Substitutions in an antibody Fv directed against a Hymenobacter Roadblock/LC7 protein

The starting design was an antibody Fv, with heavy (HC) and light (LC) variable domains, modelled against helices and adjoining loops of a Roadblock/LC7 domain-containing protein from Hymenobacter. All structures and binding effects described here were computed, not measured.

Target sequence: MSAATSQPEKVIQLIKAELPGLRVVAAIDVASGKCLASYCRPRAPAAEWVAEHHATTVRQQQLALQAWPGRPEQLTDMLIPMRRHLHLLRVARKGEWFVYLAVKADELSLALAREVLRMAMKRAGC

Starting design: VH: EVQLQQSGPELVKPGASVKVSCKASGYSLGSTGTYWVKQNHGESLEWIAYISIYSGRAFYNQKFQGKATVTLDKSSSTAFMHLNSLTSEDSAVYYCARSRLFFLFWGQGTLVTVSA VL: QAVVTQESALTTSPGETVTLTCRSSTGAEEDRFTINWVQEKPDHLFSGLIGVVDVKAPGVPARFSGSLTGDKAVLTITGAQTEDEAIYFCALRLSKRMVFGGGTKLTVL

Here is the predicted structure of the unmutated complex.
């Protein structure tokens, strides 16, 4: 029986432990839109439905960056602050998957949410 | 690094109230909230409450609702816990702990002794 | 409500490797990621050793490490020293709440 914890699962648990007000967090394969690991509060949208839509957004943004003349850059973060929630995602170092999360805007600043996501991925090796 | 300095020991009579302070100093970026914990006579630990350093919203262990009230003064980076209607069962060491980037930093503890 | 279980006491000798375990009553894999380790030395000196999962506190000696084995969180002291004699608590962090284990009293003889 394996005791090993995948990188996606470790990121989910680090964020879950640290962010009060977390609504949903998901690790998502960019190419397939498959949810690799997730956590949702009761009454939150199903992670699989949200995963495919966000993967489509990431793929479209990556395509747009490939069309940019000159030296290519890789997508790192997308930050989508709204009135009552902060949505953000961060692409893993190799670009194969990303972590998306949504959290209540009155529980933390965008800067703190971004830093927690960054550090969770760094500590998980991704 | 975050350092937490708690107020000094309290010796009080039954029925009195106390207010314990917990001042954070040092670099606190990445901190999310402050936990309050009771240690009974060198044994078990019990979570009392949590207060968000961003929103100031408090959440309580049901066992301590009505007994404890936690507040935050953001300008001084100081959290407070007020304990009311003290009895001998409230005699304990009380700790604050602050979360920062997946880790807890602990205050030195405040001994509260309730004696007739 | 979750119950966090630890060994009540362990005895080791200087230089030995000792392993402390921590498990929530649910046994769920996610619980082991939210467990933190805290050391209480004599005179009520509390210090964090391991943050969520295996995040080591600044200044914690290299001999301390956190890991996961099956459905348990594990604290390992490689080459125990007499100064490591202490009570070790694990705490289940549920964002705003904490549930503590009963503590493991480590004796180093």
């Amino acid at each position: 029986m394996s005791a090993a914890t995948s990188q996606p699962e470790k990121v989910i648990q680090l964020i879950k432990a640290e962010l009060p007000g977390l609504r949903v967090v998901a690790a998502i394969d960019v190419a397939s839109g498959k949810c690799l690991a997730s956590y949702c509060r009761p009454r939150a949208p199903a992670a699989e439905w949200v995963a495919e839509h966000h993967a489509t957004t990431v793929r479209q943004q990556q395509l747009a960056l490939q069309a940019w003349p000159g030296r290519p850059e890789q997508l790192t973060d997308m930050l989508i602050p709204m009135r009552r929630h902060l949505h953000l995602l961060r692409v893993a170092r190799k670009g194969e998957w990303f972590v998306y999360l949504a959290v209540k805007a009155d529980e933390l600043s965008l800067a703190l949410a971004r830093e927690v996501l960054r550090m969770a991925m760094k500590r998980a090796g991704c | 690094e975050v350092q937490l300095q708690q107020s000094g020991p309290e010796l009080v009579k039954p029925g009195a109230s106390v207010k314990v302070s917990c001042k954070a100093s040092g670099y606190s970026l990445g901190s999310t909230g402050t936990y309050w914990v009771k240690q009974n006579h060198g044994e078990s630990l019990e979570w009392i409450a949590y207060i968000s350093i961003y929103s100031g919203r408090a959440f309580y262990n049901q066992k301590f609702q009505g007994k404890a009230t936690v507040t935050l003064d953001k300008s001084s980076s100081t959290a407070f816990m007020h304990l009311n209607s003290l009895t001998s069962e409230d005699s304990a060491v009380y700790y604050c702990a602050r979360s920062r980037l997946f880790f807890l930093f602990w205050g030195q503890g405040t001994l509260v002794t309730v004696s007739a | 409500q979750a119950v966090v279980t630890q060994e009540s006491a362990l005895t080791t000798s200087p230089g030995e490797t000792v392993t402390l375990t921590c498990r929530s009553s649910t046994g769920a894999e996610e619980d082991r990621f939210t467990i933190n380790w805290v050391q209480e030395k004599p005179d009520h000196l509390f210090s964090g050793l391991i943050g969520v999962v295996d995040v080591k506190a600044p200044g914690v000696p290299a001999r301390f490490s956190g890991s996961l084995t099956g459905d348990k969180a594990v604290l390992t002291i490689t080459g125990a020293q007499t100064e490591d004699e202490a009570i070790y608590f694990c705490a289940l962090r549920l964002s705003k709440r904490m549930v503590f284990g009963g503590g493991t009293k480590l004796t180093v003889l």

Numbering is sequential along each chain, and binder residues carry an HC or LC prefix. Target E18 lay at the centre of the site, forming a salt bridge with LC R93 and hydrogen bonds with HC T32 and the backbone of HC L101 and HC F102. The HC F102 ring rested against the target helices, while HC Y54 lay along target residues D106 to S109. HC R57 paired with target D106 and E107, and LC D54 with target K10. Each variant was compared with the working design, meaning the best design up to that point.

The first variant changed E to L at LC position 30, where the glutamate had grazed target K16. For this variant, predicted binding deteriorated sharply. No reliable pose emerged, but the loss of a negative charge near the lysine may have mattered.

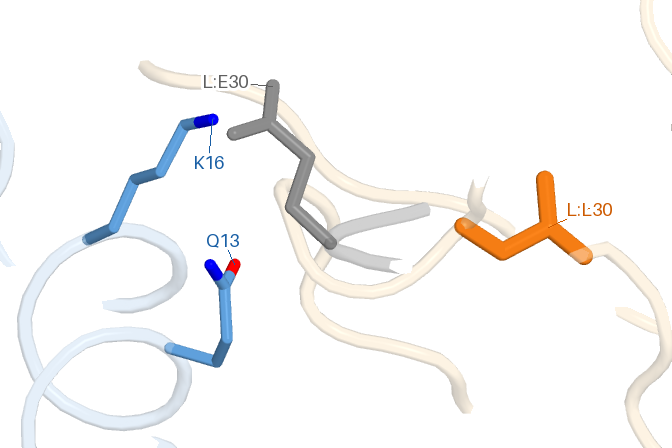
E to L at LC position 30 is overlaid on the earlier pose near target Q13 and K16, with the old side chain gray, the new one orange and target residues blue. In every panel, a dashed line is a polar contact in that particular model; the text counts only contacts that most of the models share.

The same glutamate near target K16 was next changed from E to Y at LC position 30. This substitution seemed to diminish predicted affinity, though less severely. The pose was again uncertain. Both replacements were uncharged, consistent with a useful electrostatic attraction, and the glutamate stayed.

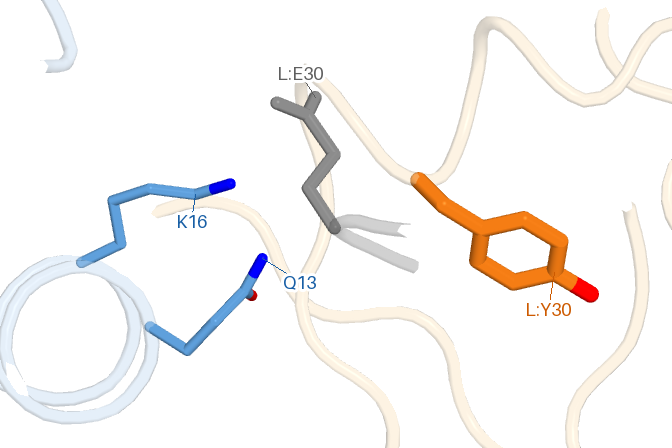
E to Y at LC position 30 is shown with target Q13 and K16.

F to H at HC position 102 was combined with F to Q at LC position 33. HC F102 had packed against target L14, E18, V116, M119, A120 and R123, whereas LC F33 had only brushed target Q13. The pair was predicted to be highly detrimental to binding and gave no dependable pose. A polar histidine might suit that largely hydrophobic patch poorly, although the two effects were not separated.

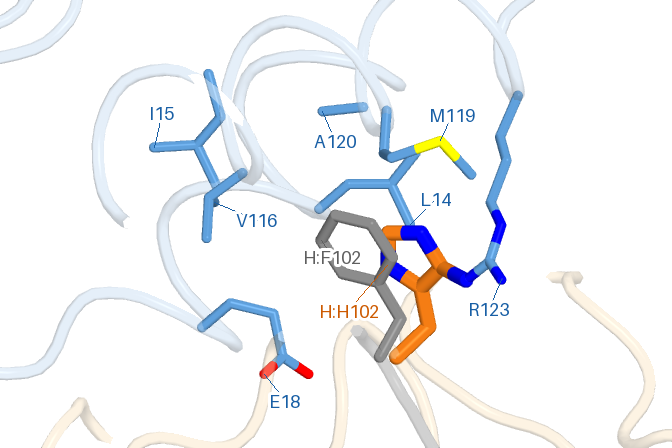
F to H at HC position 102 is shown among target L14, E18, V116, M119, A120 and R123.

R to S at HC position 100 replaced an arginine in marginal contact with target E18. Binding was expected to weaken, so the starting design was retained. The complex could not be modelled with confidence, leaving lost attraction to the glutamate as only a possible explanation.

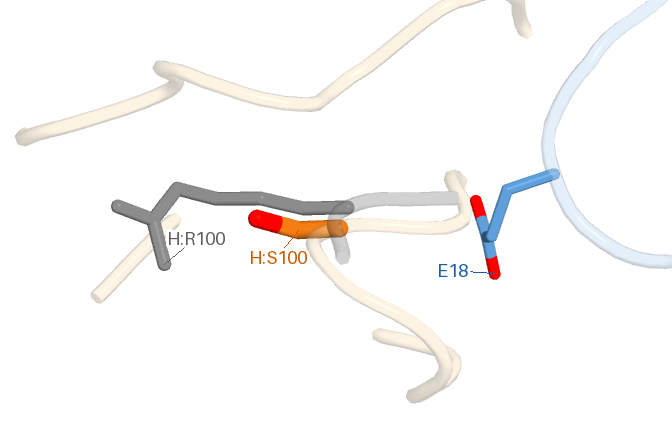
R to S at HC position 100 is shown with target E18.

L to F at HC position 29 altered a residue with no persistent target contact. The substitution seemed to enhance computed affinity and entered the working design. The phenylalanine lay against target A111, L112 and E115, suggesting that the larger ring reached a helical surface that leucine could not.

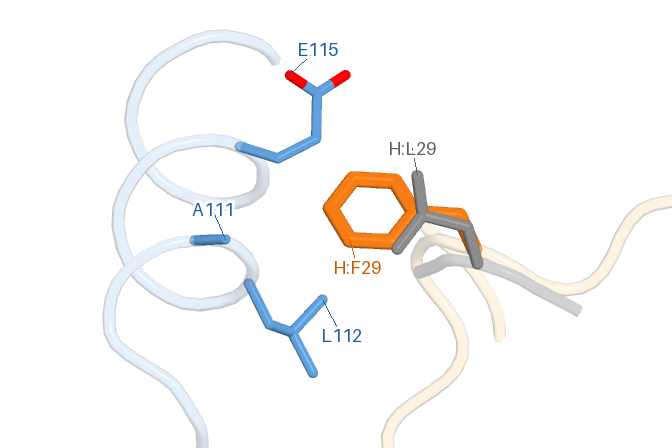
L to F at HC position 29 is shown with target A111, L112 and E115.

S to P at HC position 31 was paired with V to F at LC position 52. The serine had skimmed target L112, and the valine had rested on target L14. Together they were predicted to be very harmful to binding and were dropped. No trustworthy pose was available, but proline could have distorted its loop, or phenylalanine could have crowded the target helix.

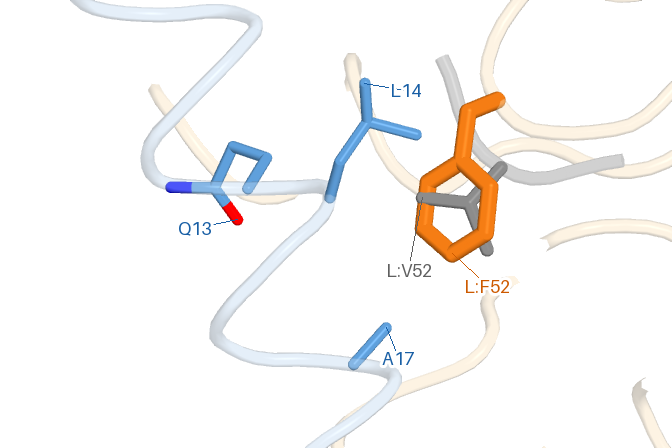
V to F at LC position 52 is shown with target Q13, L14 and A17.

S to I at HC position 52 replaced a serine that scarcely reached target E107. Predicted binding improved, and the substitution was carried forward. Isoleucine contacted target P20 and E107, probably supplying a nonpolar surface for the proline ring.

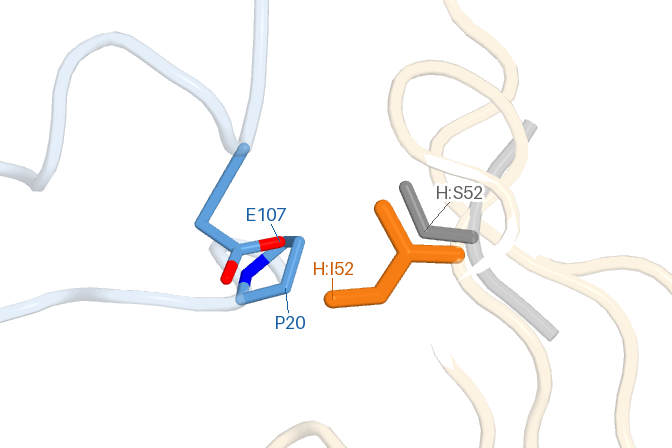
S to I at HC position 52 is shown with target P20 and E107.

T to K at HC position 32 accompanied R to H at HC position 57. The threonine had hydrogen-bonded to target E18, and the arginine had paired with target E107 while lying near the like-charged target K104. The combination seemed to diminish modelled affinity greatly and was set aside. Lysine touched target E18 without the hydrogen bond, and histidine made no lasting contact. These losses probably outweighed a new salt bridge between LC E30 and target K16.

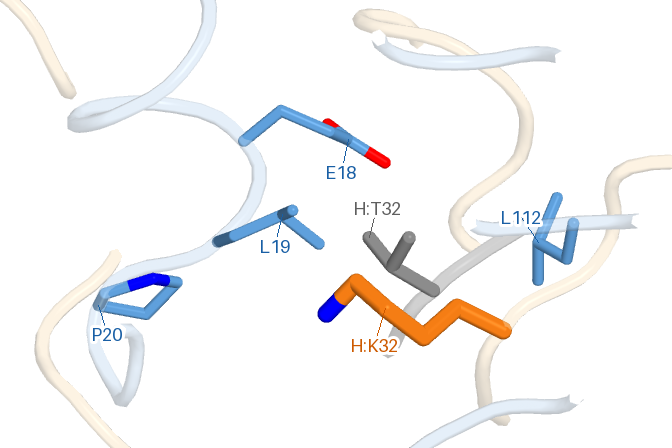
T to K at HC position 32 is shown with target E18, L19, P20 and L112.

F to V at HC position 103 was made with S to D at LC position 95. The phenylalanine had leaned on target R123, and the serine had shared a backbone hydrogen bond with target A17. The pair was predicted to be beneficial for binding, and both joined the working design. Valine made no stable contact, while aspartate formed a salt bridge with target R41. That charge pairing was a plausible source of the gain, but neither substitution was examined alone.

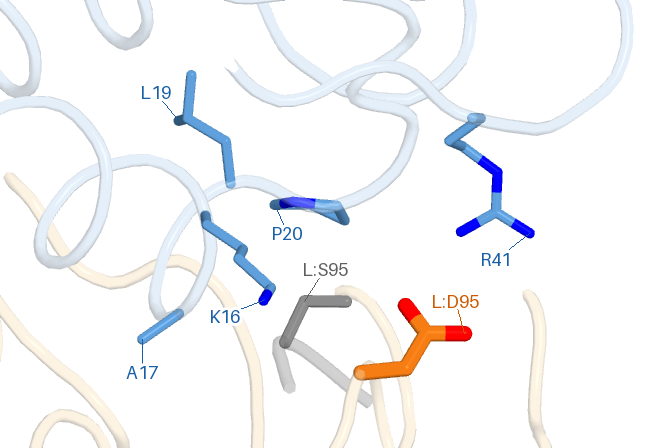
S to D at LC position 95 is shown with target K16, A17, P20 and R41.

F to L at HC position 29 restored the original residue where the ring had covered target A111, L112 and E115. For this variant, computed binding deteriorated, and phenylalanine was kept. Leucine again made no steady contact, supporting the inference that this position needed the longer reach.

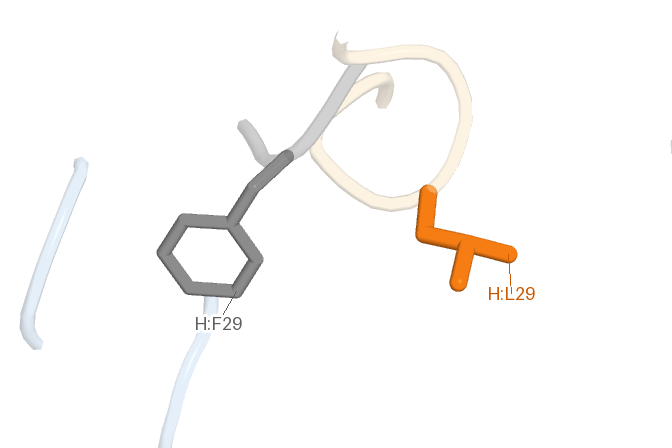
F to L at HC position 29 is shown with the earlier binder overlaid on the new pose and no target residue near enough to draw.

G to I at HC position 30 was combined with F to M at HC position 102. The glycine had lightly touched target E18 and L112, and the phenylalanine had occupied its broad helical patch. The substitutions seemed to reduce predicted affinity substantially and were not kept. Isoleucine only grazed target L112. Methionine retained target L14, E18 and A120 but lost V116, M119 and R123, suggesting that a flexible chain filled the site less completely than a ring.

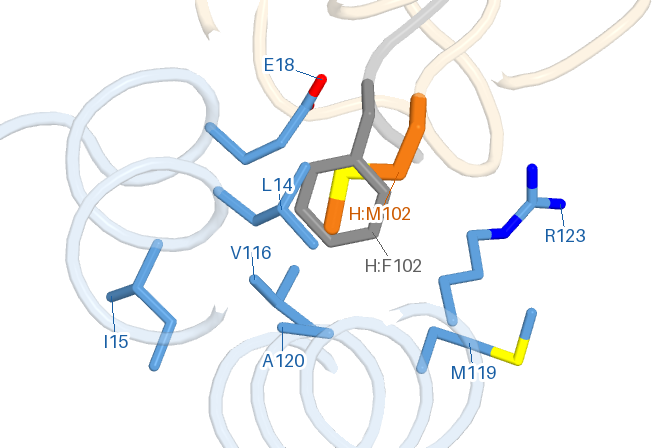
F to M at HC position 102 is shown among target L14, E18, V116, M119, A120 and R123.

F to G at HC position 102 removed the same ring, alongside V to M at LC position 53, where valine had contacted target K10 and L14. This pair was predicted to be strongly detrimental to binding and was discarded. Glycine kept only the backbone hydrogen bond to target E18, while methionine touched target T5, K10 and Q13. Vacating the hydrophobic patch was the likelier cause, though it was not isolated.

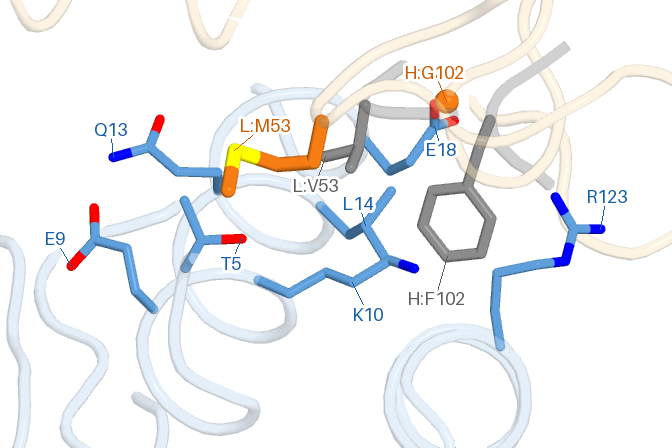
F to G at HC position 102 and V to M at LC position 53 are shown with target T5, K10, Q13, L14, E18 and R123.

T to G at HC position 32 came with F to T at LC position 33. HC T32 had hydrogen-bonded to both the side chain and backbone of target E18 and touched P20, while LC F33 had lain against target T5 and Q13. Predicted binding fell steeply, leaving the working design unchanged. Glycine merely brushed target L112, and the new threonine kept only Q13. Lost hydrogen bonding and reduced packing could both have contributed.

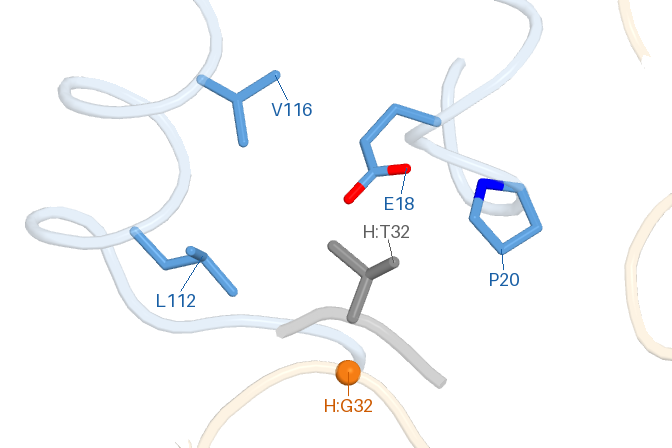
T to G at HC position 32 is shown with target E18, P20, L112 and V116.

I to Y at HC position 52 was paired with R to H at HC position 57, replacing residues that had packed against target P20 and formed a salt bridge with target E107, respectively. The pair seemed to diminish computed affinity markedly and was not adopted. Tyrosine hydrogen-bonded to the target P20 backbone and touched E107, but histidine again had no steady partner. Both variants bearing this histidine lost the salt bridge, which implicated it without proving it responsible.

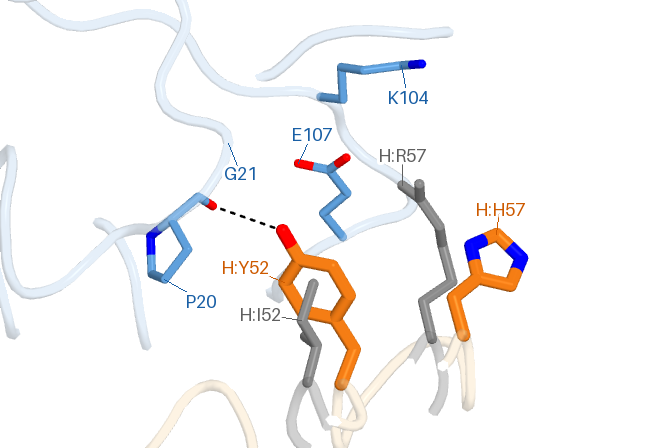
I to Y at HC position 52 and R to H at HC position 57 are shown with target P20, G21, K104 and E107.

I to N at HC position 52 changed only the isoleucine resting on target P20. It was predicted to be detrimental to binding, and isoleucine remained. Asparagine contacted target E107 and hydrogen-bonded to its backbone but left P20, and HC T32 lost its hydrogen bond to the target E18 side chain. The new polar contacts apparently did not compensate.

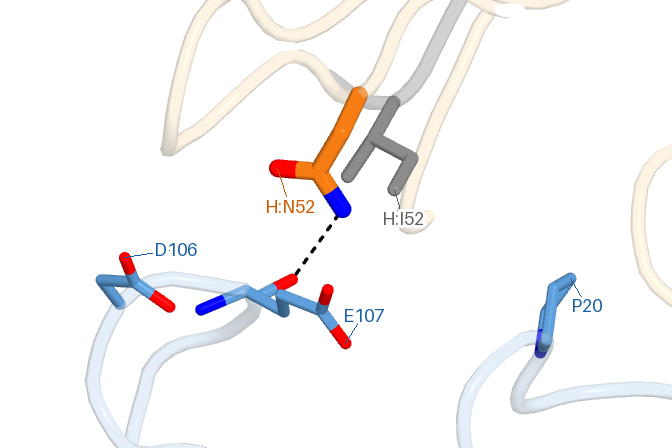
I to N at HC position 52 is shown with target P20, D106 and E107.

S to T at HC position 55 was made with V to I at LC position 53. The serine had hydrogen-bonded to target E107, and the valine had touched target K10 and L14. Binding was expected to deteriorate, and neither was retained. Threonine lay against target D106 without that hydrogen bond, while isoleucine kept only K10. Contacts with target E18 and P20 were also lost elsewhere, suggesting that even small additions of bulk shifted the fit.

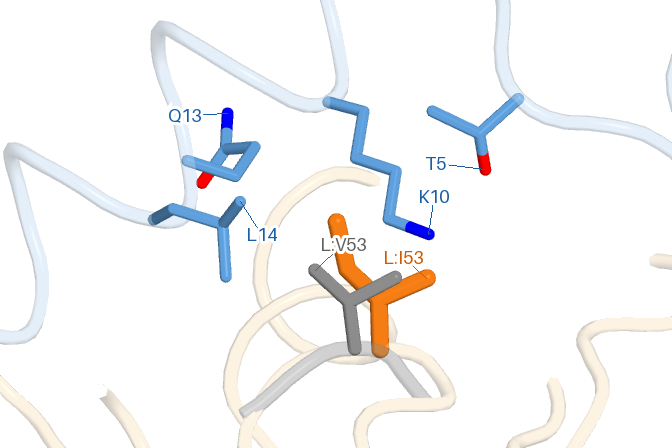
V to I at LC position 53 is shown with target T5, K10, Q13 and L14.

S to H at HC position 99 replaced a serine hydrogen-bonded to target E18. The substitution seemed to diminish predicted affinity greatly and was not carried forward. Histidine preserved the hydrogen bond and added packing, but the salt bridge between LC R93 and target E18 disappeared. The larger side chain probably disturbed the network around this glutamate.

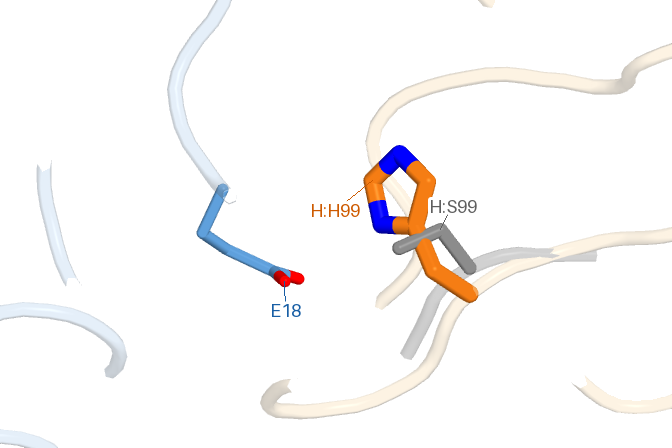
S to H at HC position 99 is shown with target E18.

The best design overall carried L to F at HC position 29, S to I at HC position 52, F to V at HC position 103 and S to D at LC position 95. It was predicted to bind far better than the starting design, with a confidently modelled interface.

Final design: VH: EVQLQQSGPELVKPGASVKVSCKASGYSFGSTGTYWVKQNHGESLEWIAYIIIYSGRAFYNQKFQGKATVTLDKSSSTAFMHLNSLTSEDSAVYYCARSRLFVLFWGQGTLVTVSA VL: QAVVTQESALTTSPGETVTLTCRSSTGAEEDRFTINWVQEKPDHLFSGLIGVVDVKAPGVPARFSGSLTGDKAVLTITGAQTEDEAIYFCALRLDKRMVFGGGTKLTVL

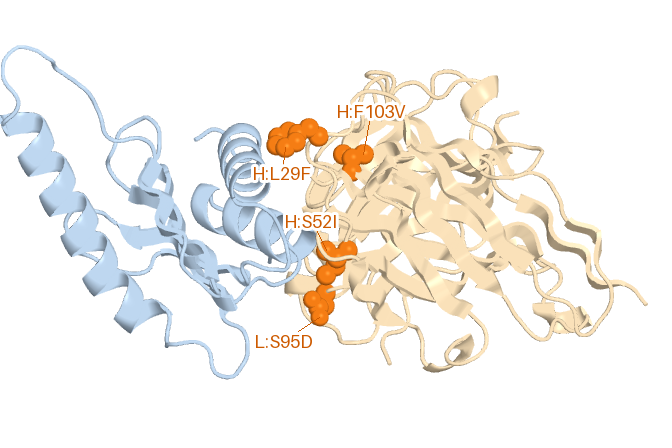
The whole final complex is shown with the target pale blue, the binder pale orange and side chains that differ from the start as orange spheres.

Taken together, the predictions favored a polar network around target E18, flanked by hydrophobic packing. The network used small hydroxyl side chains at HC positions 32 and 99, together with LC R93. The preferred packing came from phenylalanine at HC position 102 against target L14, V116, M119 and A120, phenylalanine at HC position 29 against target A111 and L112, and isoleucine at HC position 52 against target P20. Around the edge, the favored designs placed HC R57 opposite target E107, LC D95 opposite target R41 and LC E30 near target K16.

The predictions argued against histidine at HC position 99, small polar residues at HC position 52, leucine at HC position 29, and removing the charge of LC E30 or HC R100. Replacing HC T32, HC R57 or HC F102 was also disfavored, although that evidence, like the support for LC D95, came only from paired substitutions.